# Designing a minibinder against a bacterial (2Fe-2S)-binding protein

Target, a bacterial (2Fe-2S)-binding protein: MTTITLDFVLNNQRLVREEVDQDLMLNDLLREDLGLTGTKFGCGIAVCRVCTVAVQRVPGAHLEPVRSCTTPVSAIQGKIVTTVEGLEQDGVLHPLQQAFLKHFSFQCGYSAPGFLMASYCLLDKLRRSPVSKDKIDHVINDAVGQHVCRCTGYVRYYRAIKEVILETRGLVV

Starting minibinder: GPGEPEMSEDEAKAFLESQGIEFDEMMENIVDMFMIILGRYITQSEILTLYEKAKDIEDEDEQDAAIEAYIEEVRANQ

All structures and binding outcomes described here are computed predictions, not measurements.

## Around target Lys40 and Leu101

Q: Trial 1 makes the binder mutations E28R/E68K. Is that a predicted gain, loss or neutral change in binding?

A: A loss. In the starting design, our first baseline, binder Glu28 on helix 2 forms a salt bridge with target Lys40 and rests against target Tyr110. Binder Glu68 on helix 4 lies against target Leu101. With both charges reversed, no reliable complex emerges. Arginine may repel Lys40, but the two mutations cannot be judged separately.

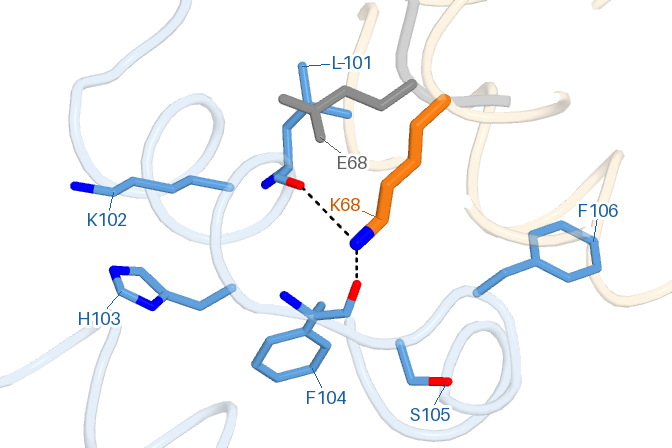
E68K beside target Leu101 to Phe106, with the old side chain in gray, the new one in orange and target residues in blue. In every panel, a dashed line is a polar contact in that particular model; the text counts only contacts that most of the models share.

Q: Trial 2 tries E68S. Is predicted binding tighter or looser?

A: Much tighter, and E68S enters the baseline. Binder Ser68 keeps the contact with target Leu101 and adds a hydrogen bond to its backbone. A short hydroxyl side chain plausibly suits this spot better than a long, charged one. Elsewhere, binder Arg75 gains a salt bridge with target Glu88, while binder Glu28 eases off target Tyr110 and binder Tyr41 loses its hydrogen bond to target Glu85.

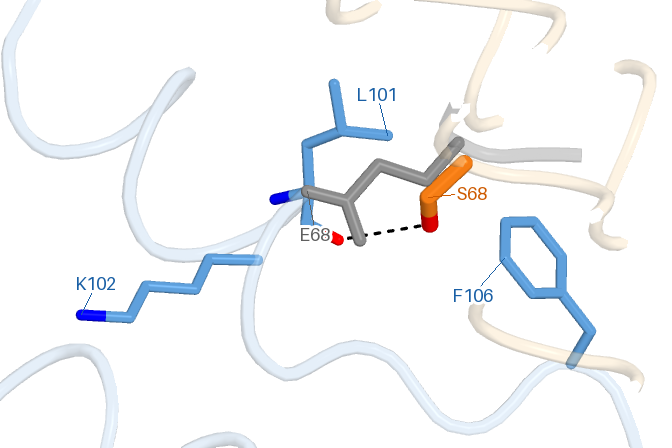
E68S with target Leu101, Lys102 and Phe106.

## The target surface from Glu85 to Leu101

Q: Is the trial 3 variant, I37E/E60G, expected to bind better than the baseline?

A: No, it is a large step backward. Binder Ile37 on helix 2 sits against target Leu93, Gln97 and Leu101, and binder Glu60 on helix 4 touches target Gln107. The variant cannot be placed on the target with any certainty. Burying a carboxylate between leucines is probably costly, though glycine could also loosen helix 4.

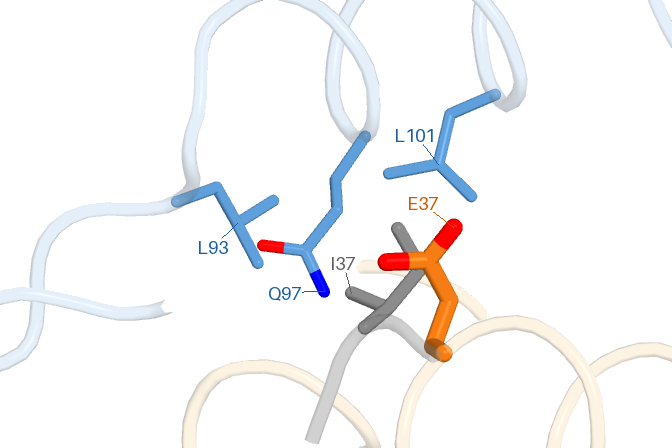
I37E with target Leu93, Gln97 and Leu101.

Q: In brief, what is the predicted binding consequence of M35R/S68D in trial 4?

A: A steep decline. In the baseline, binder Met35 on helix 2 leans on target Glu85, and binder Ser68 bonds to the backbone of target Leu101. Arginine might seem a natural partner for Glu85, yet the variant has no dependable binding mode. Aspartate normally cannot donate a hydrogen bond as serine does, which may contribute, although neither mutation is tested alone.

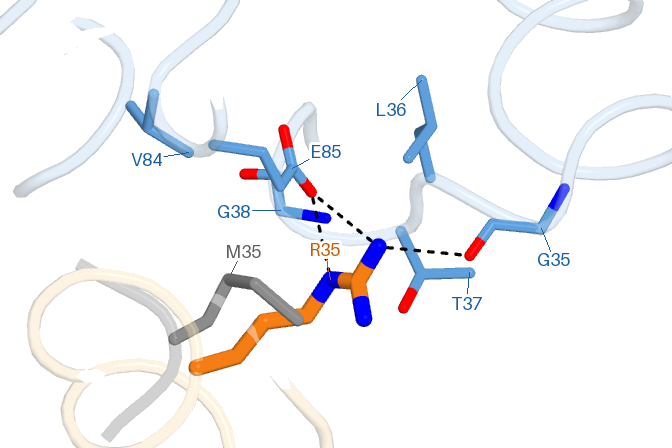
M35R with target Gly35 to Gly38, Val84 and Glu85.

Q: Trial 5 brings I37K/R75A. Good idea or bad idea for predicted binding?

A: Bad idea, as modelled binding drops sharply. Binder Arg75 on helix 4 pairs with target Glu88, hydrogen-bonds to the backbone of target Gly91 and lies along target Leu93. Alanine is too short and nonpolar to do the same, while lysine puts a charge into the largely greasy site of binder Ile37. No convincing complex forms. Both charges have now fared badly at position 37, which suggests a need for a hydrophobic residue, though each came with another mutation.

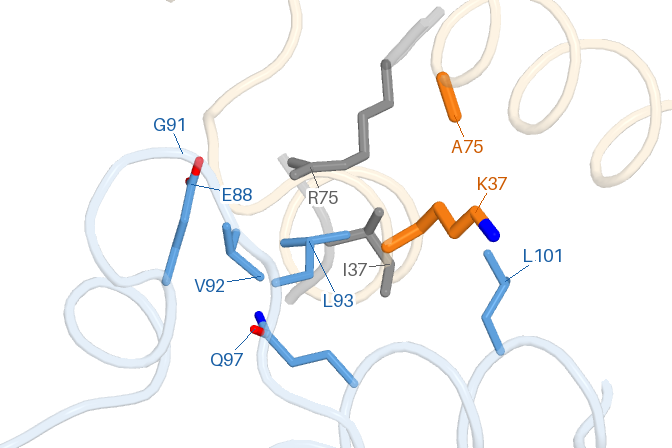
I37K and R75A with target Glu88, Gly91, Leu93, Gln97 and Leu101.

Q: In which direction does E72D push predicted binding in trial 6?

A: Downward. Binder Glu72 on helix 4 rests against target Leu101, whereas Asp72 only grazes it. The charge is unchanged, so the missing methylene group probably matters: even an acidic residue can use its carbon chain to cover a leucine. Aspartate is also less favorable in a helix.

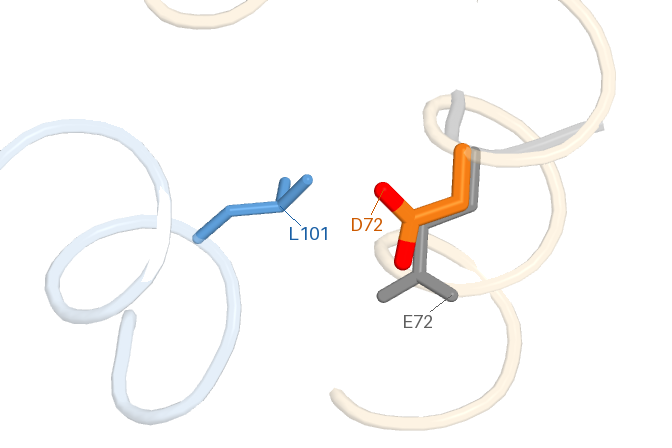
E72D with target Leu101.

## The target's Phe106 loop and Glu85

Q: Trial 7 tests N29G/Q63S. Would you label its predicted effect on binding a gain, a loss or neutral?

A: A loss. Binder Asn29 on helix 2 nestles against target Phe104 and Phe106 and hydrogen-bonds to the backbone of target Phe106 and Cys108. Gly29 merely brushes target Phe106 and Gly109. On helix 4, binder Gln63 bonds to target Gln107, but Ser63 makes no lasting contact. Binder Asp64 also loses its bond to Gln107, and a new salt bridge from binder Glu28 to target Arg150 does not compensate. Shortening both side chains seems to loosen the grip on this loop.

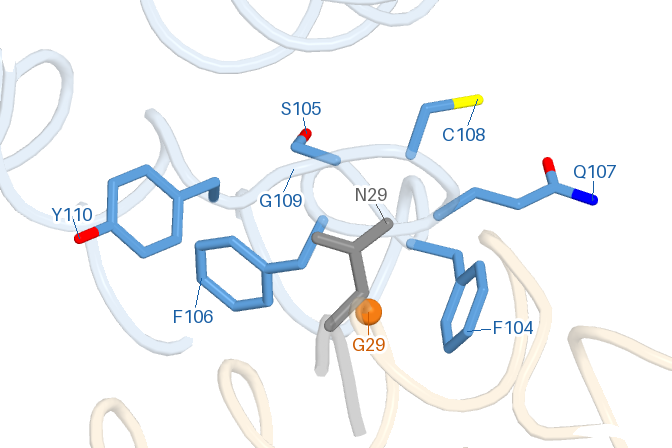
N29G with the target loop from Phe104 to Tyr110.

Q: Is binding predicted to be tighter or looser after M35Y/I67M in trial 8?

A: Far tighter, and both mutations join E68S in the baseline. Binder Tyr35 keeps methionine's contact with target Glu85, adds a hydrogen bond to it and reaches target Gly38. Tyrosine offers both a flat surface and a hydroxyl donor, which may explain the fit. On helix 4, binder Met67 lies against target Phe106, as isoleucine did. Binder Asn29 gains a backbone bond to target Tyr110, and binder Asp64 loses its bond to target Gln107. Tyr35 shows the more visible change, but the credit belongs to the pair.

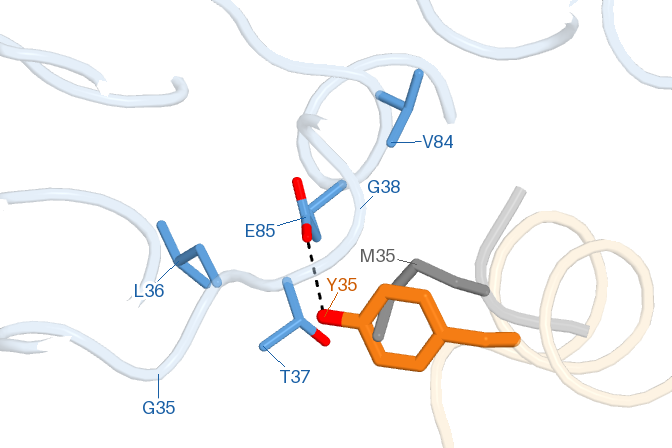
M35Y with target Gly35 to Gly38, Val84 and Glu85.

Q: Does N29F, in trial 9, improve on the baseline's predicted binding?

A: No, it is a major setback. Binder Phe29 touches target Phe104, Ser105, Phe106 and Gly109, but cannot make asparagine's hydrogen bonds to the backbone of target Phe106 and Tyr110. Binder Asp64 and Met67 pick up target Phe104, while binder Met33 leaves target Leu101 and Phe106, and binder Ile37 leaves target Leu93. The ring appears to disturb neighboring packing. Taken with the glycine variant, this suggests that the loop needs a partner for its backbone, even amid aromatic residues.

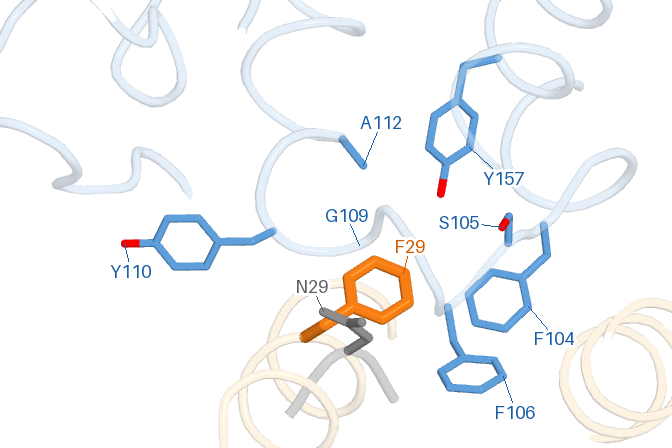
N29F with target Phe104, Ser105, Phe106, Gly109 and Tyr110.

## Along binder helices 2 and 4

Q: Trial 10 introduces I30K/R75W. How would you sum up the predicted consequence for binding?

A: A sharp decline. Binder Ile30 on helix 2 helps enclose target Phe106, and binder Arg75 holds target Glu88, Gly91 and Leu93. The variant's position on the target is left uncertain. Lysine brings a charge to a hydrophobic contact and tryptophan cannot form the salt bridge, so either could be responsible.

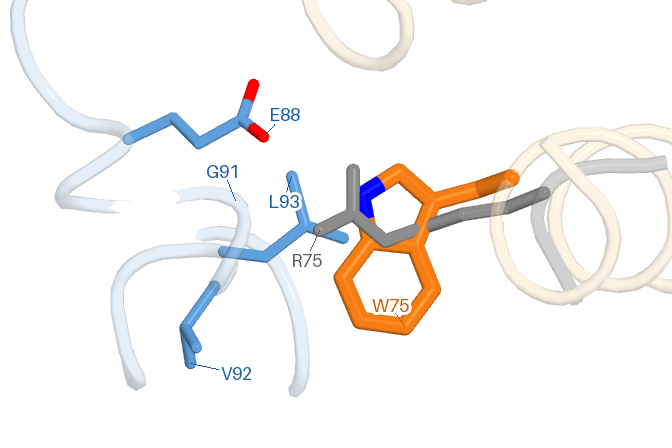
R75W with target Glu88, Gly91, Val92 and Leu93.

Q: Is D32F/S68V, in trial 11, a good or a bad idea for predicted binding?

A: A bad one, with a large fall in computed binding. Binder Asp32 on helix 2 forms a salt bridge with target Lys40. Phe32 trades that for packing against target Gly38, Lys40 and Pro113. Binder Val68 still touches target Leu101 but has no hydroxyl to bond to its backbone. Binder Ile36 also loses target Pro113, and binder Asp64 loses target Ser105. Added nonpolar surface apparently cannot replace these polar interactions.

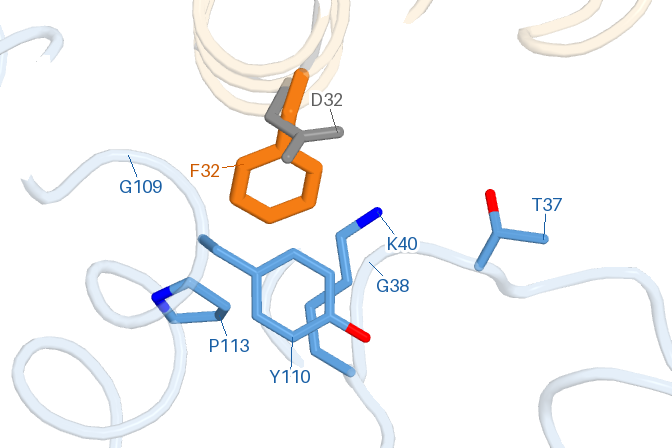
D32F with target Gly38, Lys40, Tyr110 and Pro113.

Q: Which way does S68W/R75I move predicted binding in trial 12?

A: Steeply downward. Binder Ser68 and Arg75 tie helix 4 to the backbone of target Leu101 and Gly91, with Arg75 also pairing with target Glu88. After the swap, no trustworthy arrangement is found. Tryptophan may be too bulky for serine's place, and isoleucine cannot supply arginine's polar bonds. Every replacement of Arg75 has done poorly, though always alongside another mutation.

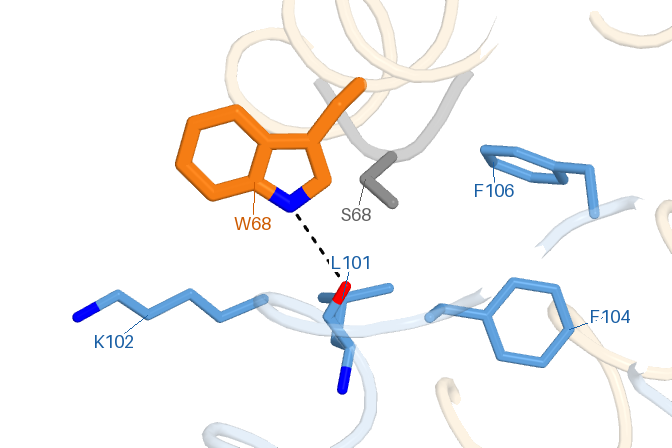
S68W with target Leu101, Lys102, Phe104 and Phe106.

Q: For I30M/I71L in trial 13, is the binding prediction gain, loss or neutral?

A: A large loss. Binder Met30 touches target Phe106 as Ile30 does. On helix 4, however, binder Ile71 spans target Leu101 and Phe106, whereas Leu71 reaches only Leu101. Binder Met33 also loses its contact with Leu101. Both mutations preserve hydrophobic character, so this cluster seems sensitive to side-chain shape.

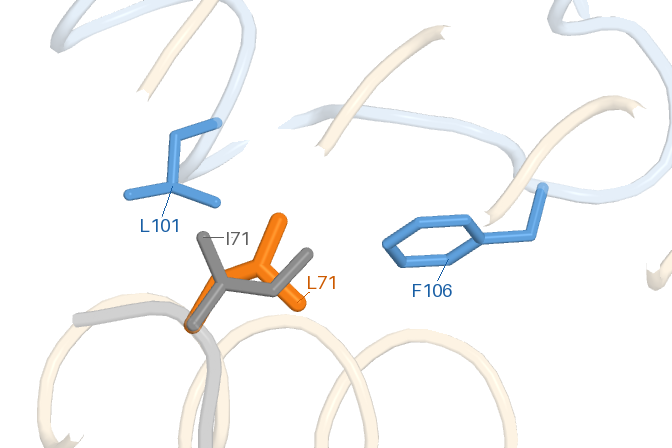
I71L with target Leu101 and Phe106.

## Near target Gln107, Thr37 and Leu101

Q: Trial 14 makes E60L. Does modelled binding get tighter or looser?

A: Neither, really, and the baseline stays as it is. Binder Glu60 lies against target Gln107, while Leu60 only skims it. Giving up the charge and much of the contact has little effect, so this position probably contributes little. That also casts more suspicion on I37E in trial 3, although glycine and leucine need not behave alike.

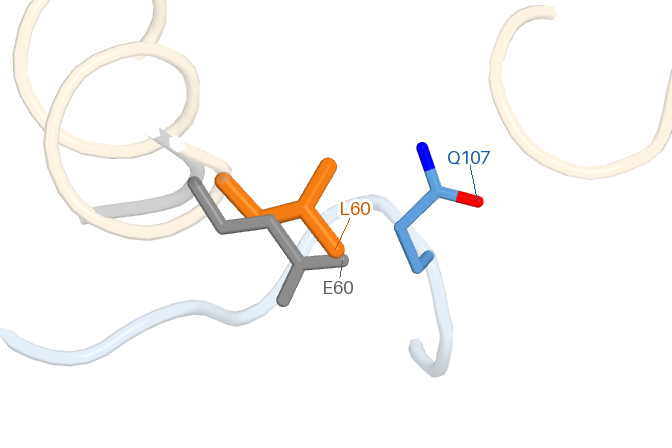
E60L with target Gln107.

Q: Is the trial 15 variant, E28Q/Y41F, a predicted improvement in binding over the baseline?

A: Yes, an improvement, and both mutations are carried forward. By now binder Glu28 has only a faint contact with target Tyr110, and Gln28 has a similarly faint one with target Lys40. Binder Tyr41, in a loop, hydrogen-bonds to target Thr37, whereas Phe41 lacks the hydroxyl and hardly meets it. These contacts do not explain the gain, and neither mutation can be credited alone.

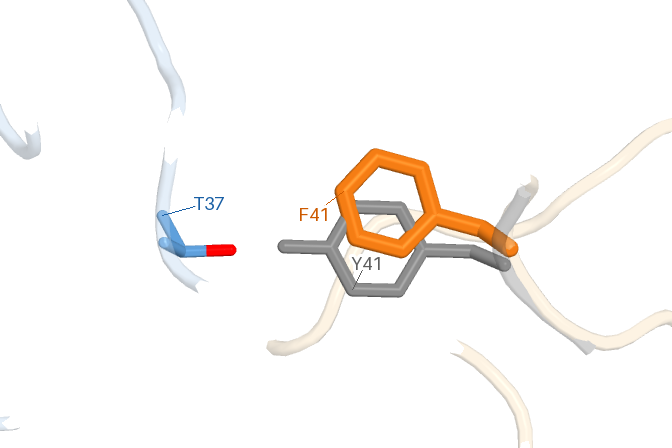
Y41F with target Thr37.

Q: Put briefly, what is S68N predicted to do to binding in trial 16?

A: It causes a large decline. Binder Asn68 keeps serine's contact and backbone bond with target Leu101, adds a bond to the backbone of target Phe104 and touches target Phe106. The richer contacts do not account for the result. One inference that fits all the variants here is that position 68 needs a very small side chain as well as a hydrogen bond donor.

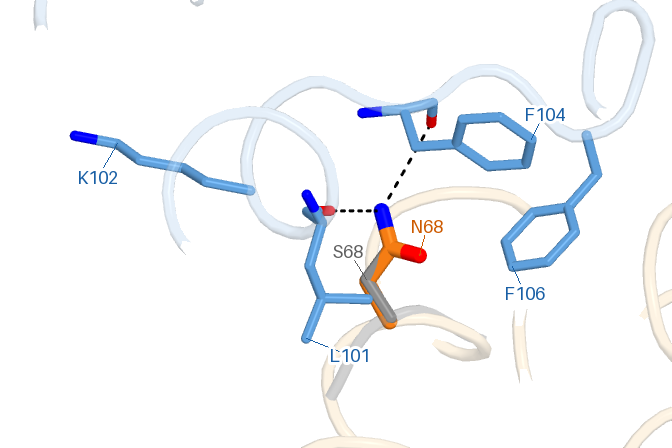
S68N with target Leu101, Lys102, Phe104 and Phe106.

## What the target wants from a binder

The best design is the trial 15 variant. It carries E28Q/M35Y/Y41F/I67M/E68S and is predicted to bind far better than the start, with a confidently modelled interface.

Final minibinder: GPGEPEMSEDEAKAFLESQGIEFDEMMQNIVDMFYIILGRFITQSEILTLYEKAKDIEDEDEQDAAMSAYIEEVRANQ

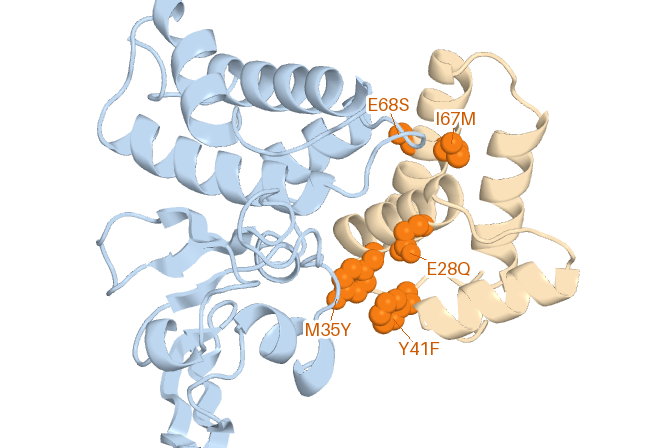
The whole final complex, with the target in pale blue, the binder in pale orange and side chains that differ from the start as orange spheres.

The predictions favor closely fitted hydrophobic residues around target Leu93, Leu101, Phe104 and Phe106. Binder Met26, Ile30, Met33 and Ile37 supply them from helix 2, and Met67 and Ile71 from helix 4, with Glu72 long enough to help cover Leu101.

They also favor polar side chains that reach the target's backbone: binder Asn29 for target Phe106 and Tyr110, and the small binder Ser68 for target Leu101. Binder Tyr35 bonds to target Glu85, while binder Asp32 and Arg75 pair with target Lys40 and Glu88. Binder Asp61 and Asp64 pair with target Arg156, though neither is varied here. Binder position 60 tolerates leucine, and the neutral Gln28 and Phe41 are favored as a pair.

The clearest things to avoid, according to the single mutations, are phenylalanine at binder position 29, aspartate at 72, and asparagine or glutamate in place of Ser68. The paired mutations also caution against charges at 30 or 37, reshaping the isoleucines at 30 and 71, and giving up the salt bridges at 32 and 75.